The target is a bacterial prophage regulatory protein.

Target sequence: MERKSSALLRRPAVKAKTGLSTSSIYAKMARDEFPKPIRLGPKSVAWIEDEVDAWIAARVAASRQGEAA

Starting antibody Fv, numbered sequentially along each chain: VH: QVQLVQSGAEVKKPGASVKVSCKASGYTFTHAVYHWVRQAPGQGLEWMGRILFDDGDTKYAPRLQDRVTMTRDTSTSTVYMELSSLRSEDTAVYYCARNDRLSIGMYYWGQGTTVTVSS VL: DVVMTQSPLSLPVTLGQPASISCKSSQSLTDNDGLIALNWFQQRPGQSPRRLIYEASNRDSGVPDRFSGSGSGTDFTLKISRVEAEDVGVYYCMQYYEFPRTFGQGTRLEIK

A model of the two together, with the target as the first chain:
């Protein structure tokens, strides 16, 4: 378990933070390339913000590869 | 440093089952993805499946889906792969592999577990 | 299933010379956002696989800069600019665009 308290994000907030379209989010999730949401109820999901932030950090690192070399 | 430590070598007869464990040494996290990959002697790598550590969701290679079961134990940070109805063709080294928190895919690899199926 | 085809399967190379390994996929590995779902792995004799390259061209930490990956669509290449003795082993490409994940057959690199 990650011990830190973390905000839960609904899809509009995930889209705003990542810049991804809805279709891209779900396509990446289907490939294990984006964090899965947790279920809050029968019709309700949310994403753990720390997981979304880790995904963003990985994208930033990939974009900046080779800059220190 | 994360290490994936696997259980020891196994010798089995055809028709038996084997269960291999893979324990993360170091940190774990809830959305870790564990993969199992095997390699028969002198052969290439074959992806067997993966398990999501947080909810136990699995996806298996179609060739193996009738015989493979992957499980996890969150209290011990351990994943398991069980292969049933063993055949001599299942003789292989079995690897677990896991993503890093900031790196997608099979970044960390276990040391491998040799399973020998002999008649 | 996405079929990954490597060539050559055996690659004898003179020490200090370049090496090039081809990997072709049966379908594009590029998603809507331009991410290329292809990794390269090295397996030295008697060792577990080690990831070298992710997303077709990004070198993992600790991987020497003589290794480089390139390609797009269905055609990918791993290059070693100057082969060293420690580079002996088998190299695998792997797609992670869809399930099941699939590897190429492997390319055995040897010093001749």
């Amino acid at each position: 378990m990650e011990r830190k308290s973390s905000a839960l994000l609904r899809r509009p907030a995930v889209k705003a933070k990542t810049g991804l379209s809805t279709s891209s989010i779900y396509a990446k999730m289907a490939r294990d390339e984006f964090p899965k949401p947790i279920r809050l109820g029968p019709k309700s999901v949310a994403w753990i913000e720390d997981e979304v932030d880790a995904w963003i950090a990985a994208r930033v690192a990939a974009s900046r590869q080779g800059e220190a070399a | 440093q994360v290490q994936l430590v696997q259980s020891g070598a196994e010798v089995k007869k055809p028709g038996a089952s084997v269960k291999v464990s893979c324990k993360a040494s170091g940190y774990t996290f809830t959305h870790a993805v564990y993969h199992w990959v095997r390699q028969a002697p002198g052969q290439g790598l074959e992806w067997m499946g993966r398990i999501l550590f947080d909810d136990g969701d699995t996806k298996y290679a179609p060739r193996l889906q009738d015989r493979v079961t992957m499980t996890r134990d969150t209290s011990t940070s351990t994943v398991y792969m069980e292969l049933s109805s063993l055949r001599s063709e299942d003789t292989a080294v079995y690897y677990c592999a896991r993503n890093d928190r900031l790196s997608i895919g099979m970044y960390y690899w276990g040391q491998g577990t040799t399973v020998t199926v002999s008649s | 299933d996405v079929v990954m085809t490597q060539s050559p399967l055996s690659l004898p190379v003179t020490l200090g010379q370049p090496a090039s390994i081809s990997c072709k996929s049966s379908q594009s590995l590029t998603d809507n956002d331009g991410l290329i779902a292809l990794n390269w792995f090295q397996q030295r004799p008697g060792q577990s696989p080690r990831r070298l390259i992710y997303e077709a061209s990004n070198r993992d930490s600790g991987v020497p800069d003589r290794f480089s990956g390139s390609g797009s669509g269905t055609d990918f290449t791993l290059k070693i600019s100057r082969v060293e003795a420690e580079d002996v082993g088998v190299y695998y490409c792997m797609q992670y665009y869809e399930f099941p994940r699939t590897f190429g057959q492997g390319t055995r690199l040897e010093i001749k």

All structures and binding effects here are computed, not measured.

Q: What does the swap heavy I104L, in CDR-H3, do?

A: It is predicted to be harmless but no better, so the starting antibody remains the working design. Leucine, similar in size and greasiness, rests against target E33 as isoleucine does.

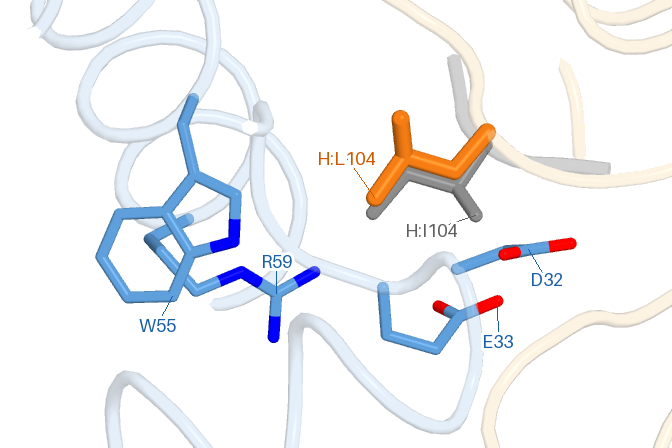
Heavy I104L is shown with the old side chain gray, the new one orange, and target D32, E33, W55 and R59 blue. In every panel, a dashed line is a polar contact in that particular model; the text goes by what most predictions agree on, which may be fewer bonds.

Q: What about heavy I104P at the same position?

A: Predicted binding is about the same, and the swap is not kept. Proline gives up the contact with target E33, the pose shifts, and heavy R50 stops packing against target D32. The isoleucine's contact therefore seems dispensable.

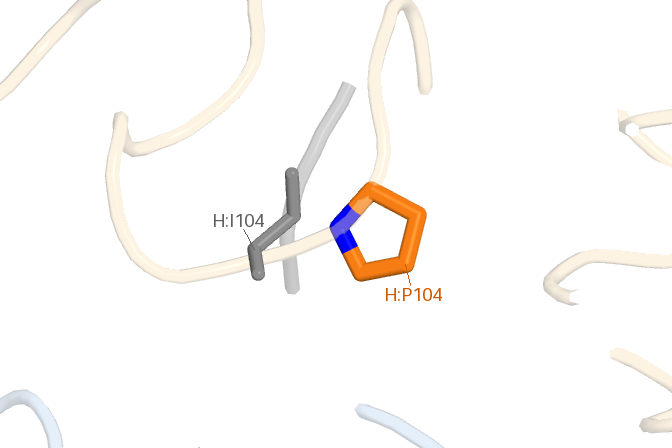
Heavy I104P is shown with the old binder laid onto the new pose.

Q: How does light F99R, in CDR-L3, fare?

A: This design is predicted to bind worse and is dropped. Phenylalanine lies against target R31 and D32, whereas with arginine the antibody cannot be placed reliably. Replacing an aromatic surface with a positive charge beside target R31 is a plausible cause.

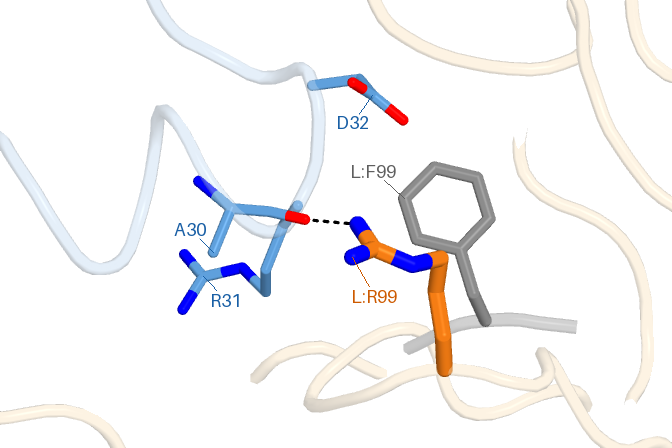
Light F99R is shown with target A30, R31 and D32.

Q: What happens with heavy R50H and D57Y, both in CDR-H2?

A: The pair is predicted to be very harmful and is discarded. Beforehand, heavy R50 forms a salt bridge with target D32, and heavy D57 grazes target K36. Afterward there is no dependable pose. A shorter, mostly neutral histidine probably cannot keep the bridge, though the bulky tyrosine may share the blame.

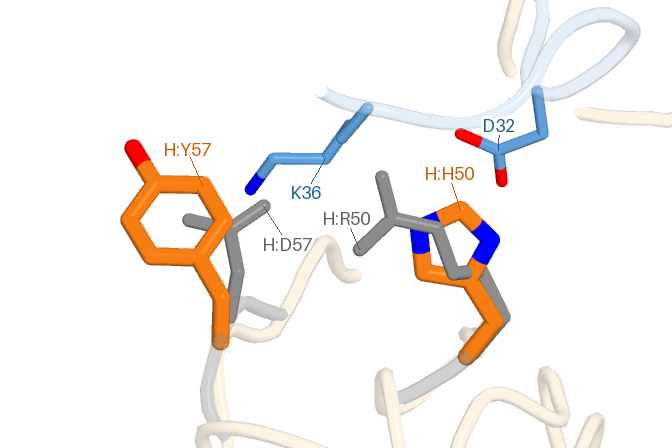
Heavy R50H and D57Y are laid onto the earlier pose beside target D32 and K36.

Q: And heavy F29H in CDR-H1 with light D33W in CDR-L1?

A: The design is predicted to bind far worse and is set aside. Light D33 normally hydrogen-bonds to target S24 and pairs with target K28, while heavy F29 has no lasting target contact. The new binding geometry is uncertain. Losing the acid may explain this, but histidine could also disturb the heavy loop's shape.

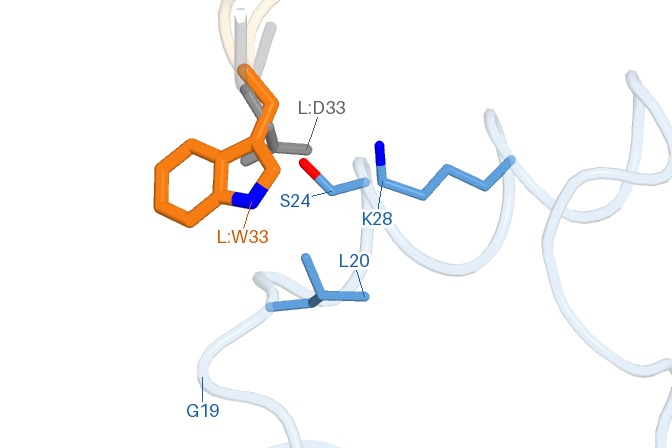
Light D33W is laid onto the earlier pose near target G19, L20, S24 and K28.

Q: What comes of heavy D57E in CDR-H2 with light A37L in CDR-L1?

A: Together they are predicted to be helpful, and this becomes the working design. The longer glutamate forms a salt bridge with target K36, which aspartate only brushes. Leucine packs against target R31, where alanine has no stable contact. Light Y97 also gains a hydrogen bond to target R31, although light D31 loses its bridge there and heavy R50 its packing on target D32. Extra reach at either position could explain the gain.

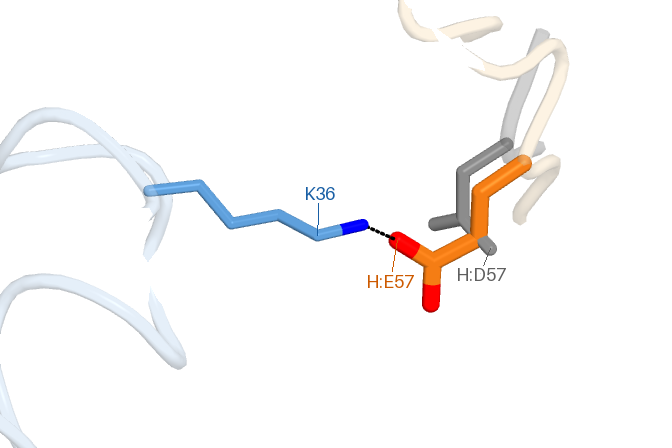
Heavy D57E is shown with target K36.

Q: How do light D31E in CDR-L1 and light R59I in CDR-L2 compare with the working design?

A: They are predicted to be harmful and are not kept. Glutamate retains the bridge to target K28 and adds one to target R31, but approaches the like-charged target E33. Isoleucine loses the arginine's backbone hydrogen bond with target Q65, and light D33 loses its bond to target S24. These costs seem to outweigh the added bridge.

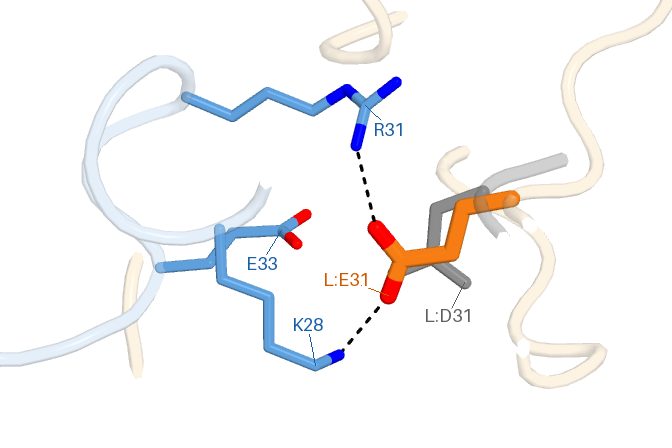
Light D31E is shown with target K28, R31 and E33.

Q: What is the effect of heavy G105R, in CDR-H3?

A: The result is predicted to bind far better and becomes the working design. Glycine has no lasting target contact, whereas arginine lies against target A61 and A62, suggesting that its long side chain serves as a packing surface. Heavy R101 and L102 gain packing on target D32 and P35 respectively, and light N32 hydrogen-bonds to target S23. In exchange, heavy I104 leaves target E33 and light Y54 leaves target A62.

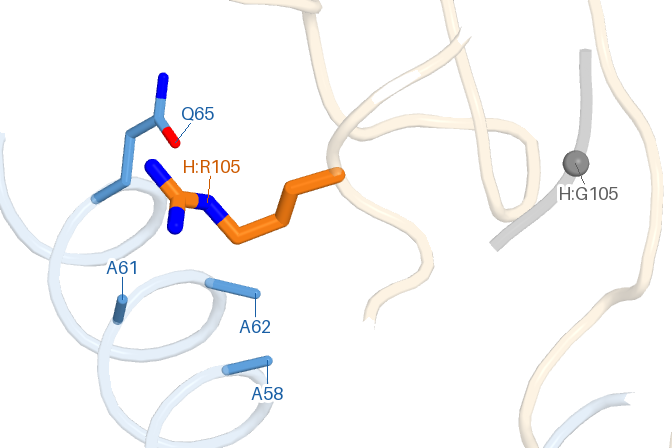
Heavy G105R is shown near target A58, A61, A62 and Q65, with the old binder laid onto the new pose.

Q: What follows from heavy D100H and S103N in CDR-H3, plus light L35I in CDR-L1?

A: These swaps are predicted to be neutral and are not adopted. Heavy position 100 stays off the target, asparagine settles more closely on target A58, and light position 35 still skims target K28 and R59. A bridge to target K36 passes from heavy E57 to heavy D54, perhaps an even trade.

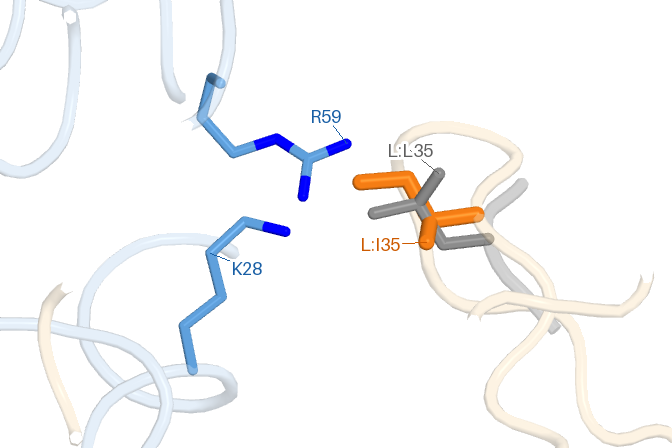
Light L35I is shown with target K28 and R59.

Q: How does light Y96T, in CDR-L3, fare?

A: It is predicted to be harmless, with no gain, so the working design stands. Tyrosine packs against target E33, which the smaller threonine hardly reaches. Light Y97 loses its hold on target R31 while light D31 regains its bridge there, possibly compensating.

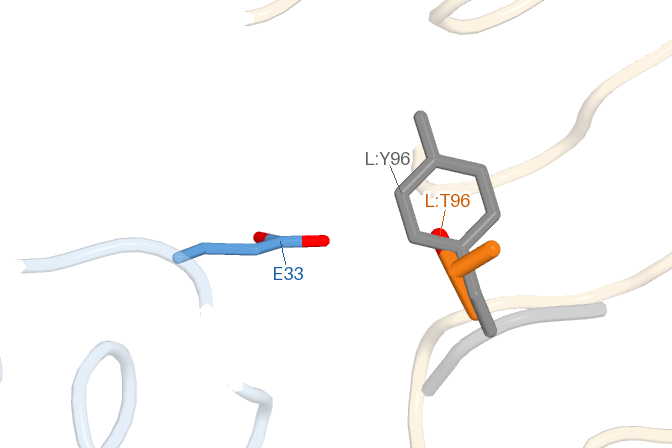
Light Y96T is shown with target E33.

Q: What if heavy S103N and light Y96T are combined with light T30L in CDR-L1?

A: The combination is predicted to bind better and becomes the working design. Asparagine packs against target A58, which serine only grazes, and threonine again loosens the contact with target E33. Light Y54 returns to target A62. Light position 30 has no steady contact before or after. Since the other swaps appear in earlier neutral designs, the contacts do not single out a cause.

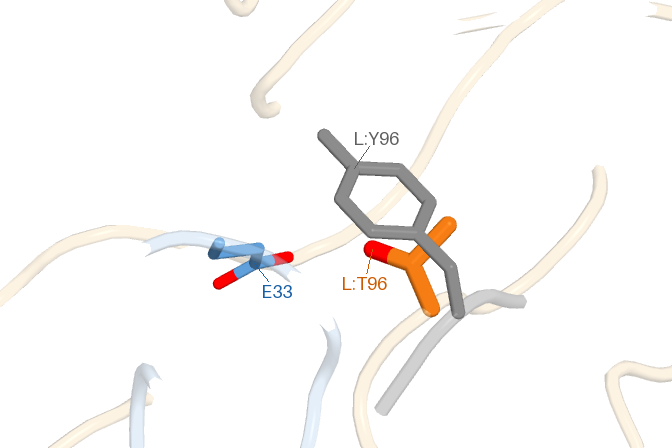
Light Y96T is shown beside target E33 in this design.

Q: What do heavy R105G in CDR-H3 and light T96R in CDR-L3 do together?

A: They are predicted to be very harmful and are discarded. Glycine gives up the packing on target A61 and A62. Light R96 bridges to target E33 but sits near the positive target R31. The pose shifts, and heavy R101 loses target D32, F34 and K36, while heavy D100 and L102 find target A68. Undoing the earlier arginine swap probably matters, though repulsion may contribute.

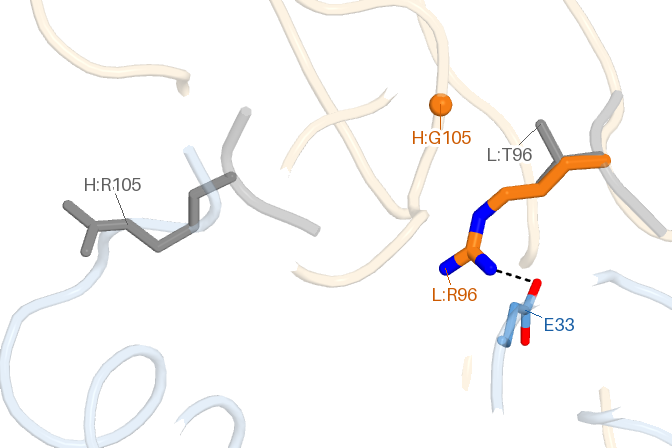
Heavy R105G and light T96R are shown with target E33, the old binder laid onto the new pose.

Q: What about light N32S in CDR-L1 with light E98Q in CDR-L3?

A: Predicted binding hardly changes, and neither is kept. Serine hydrogen-bonds to target S24 where asparagine bonds to target S23, apparently a fair substitute, and light position 98 stays out of contact. Light D31 gains a bridge to target R31 as light Y97 lets go of it, and heavy V33 meets target D32.

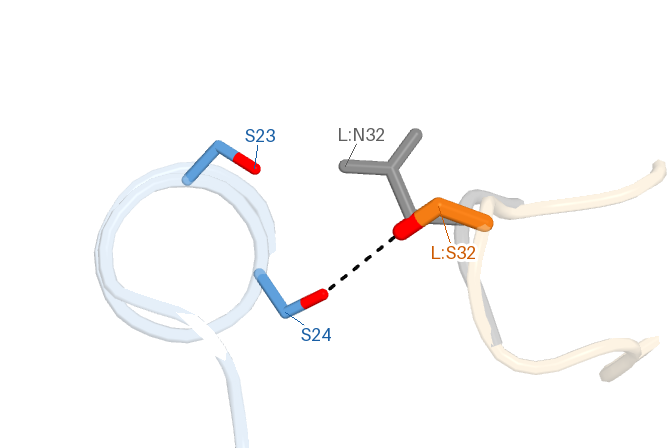
Light N32S is shown with target S23 and S24.

Q: How does a design with heavy D54I in CDR-H2, light L37R in CDR-L1 and light E55D in CDR-L2 fare?

A: It is predicted to bind worse and is dropped. Isoleucine forfeits a salt bridge to target K36. Arginine replaces leucine's packing on target R31 with a like charge nearby, although it bridges to target E33. Light D55 keeps the bridge to target R59, so the other swaps seem likelier causes. Light D31 also gains a bridge to target R31 while nearing the acidic target E33.

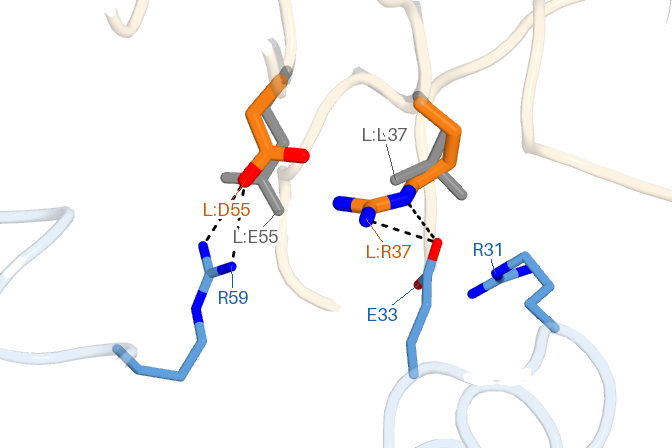
Light L37R and E55D are shown with target R31, E33 and R59.

Q: What does heavy M106S, in CDR-H3, do?

A: It is predicted to be neutral and is not adopted. Neither side chain holds a target contact, which may explain the tolerance, though heavy V33 gains packing on target D32.

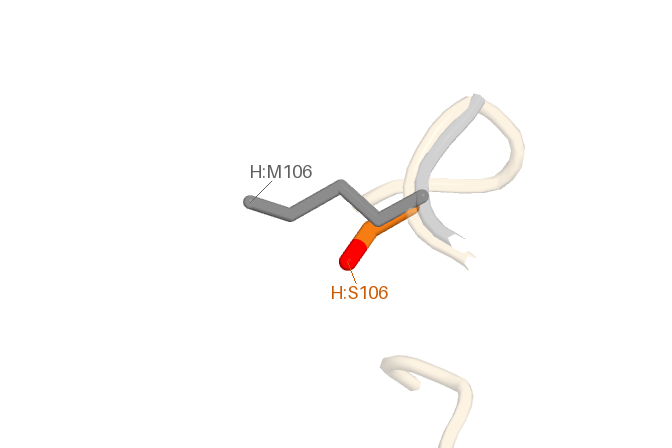
Heavy M106S is shown in close-up.

The best design overall carries heavy D57E, S103N and G105R with light T30L, A37L and Y96T. It is predicted to bind far better than the start, with a confidently modelled interface.

Final sequence: VH: QVQLVQSGAEVKKPGASVKVSCKASGYTFTHAVYHWVRQAPGQGLEWMGRILFDDGETKYAPRLQDRVTMTRDTSTSTVYMELSSLRSEDTAVYYCARNDRLNIRMYYWGQGTTVTVSS VL: DVVMTQSPLSLPVTLGQPASISCKSSQSLLDNDGLILLNWFQQRPGQSPRRLIYEASNRDSGVPDRFSGSGSGTDFTLKISRVEAEDVGVYYCMQTYEFPRTFGQGTRLEIK

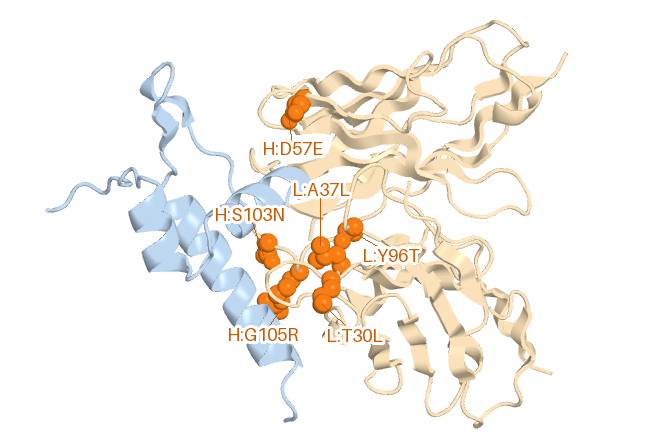
The final complex is shown with the target pale blue, the binder pale orange and the changed side chains as orange spheres.

The predictions favor acids facing this target's positive charges: heavy D54 and D55 at target K36, light D31 and D33 at target K28, and light E55 at target R59. Heavy R50 supplies the opposite charge for target D32. Around target R31 they favor hydrophobic or aromatic packing from light L37, Y97 and F99. The clearest single gain is arginine at heavy 105, lying on target A61 and A62, accompanied by heavy R101 and L102 along the target loop from D32 to K36.

Heavy 104 and 106 tolerate the swaps tried. The predictions argue against glycine at heavy 105 and new positive charges near target R31. They also discourage removing the salt bridges of heavy R50, heavy D54 or light D33, although that evidence comes from combined swaps.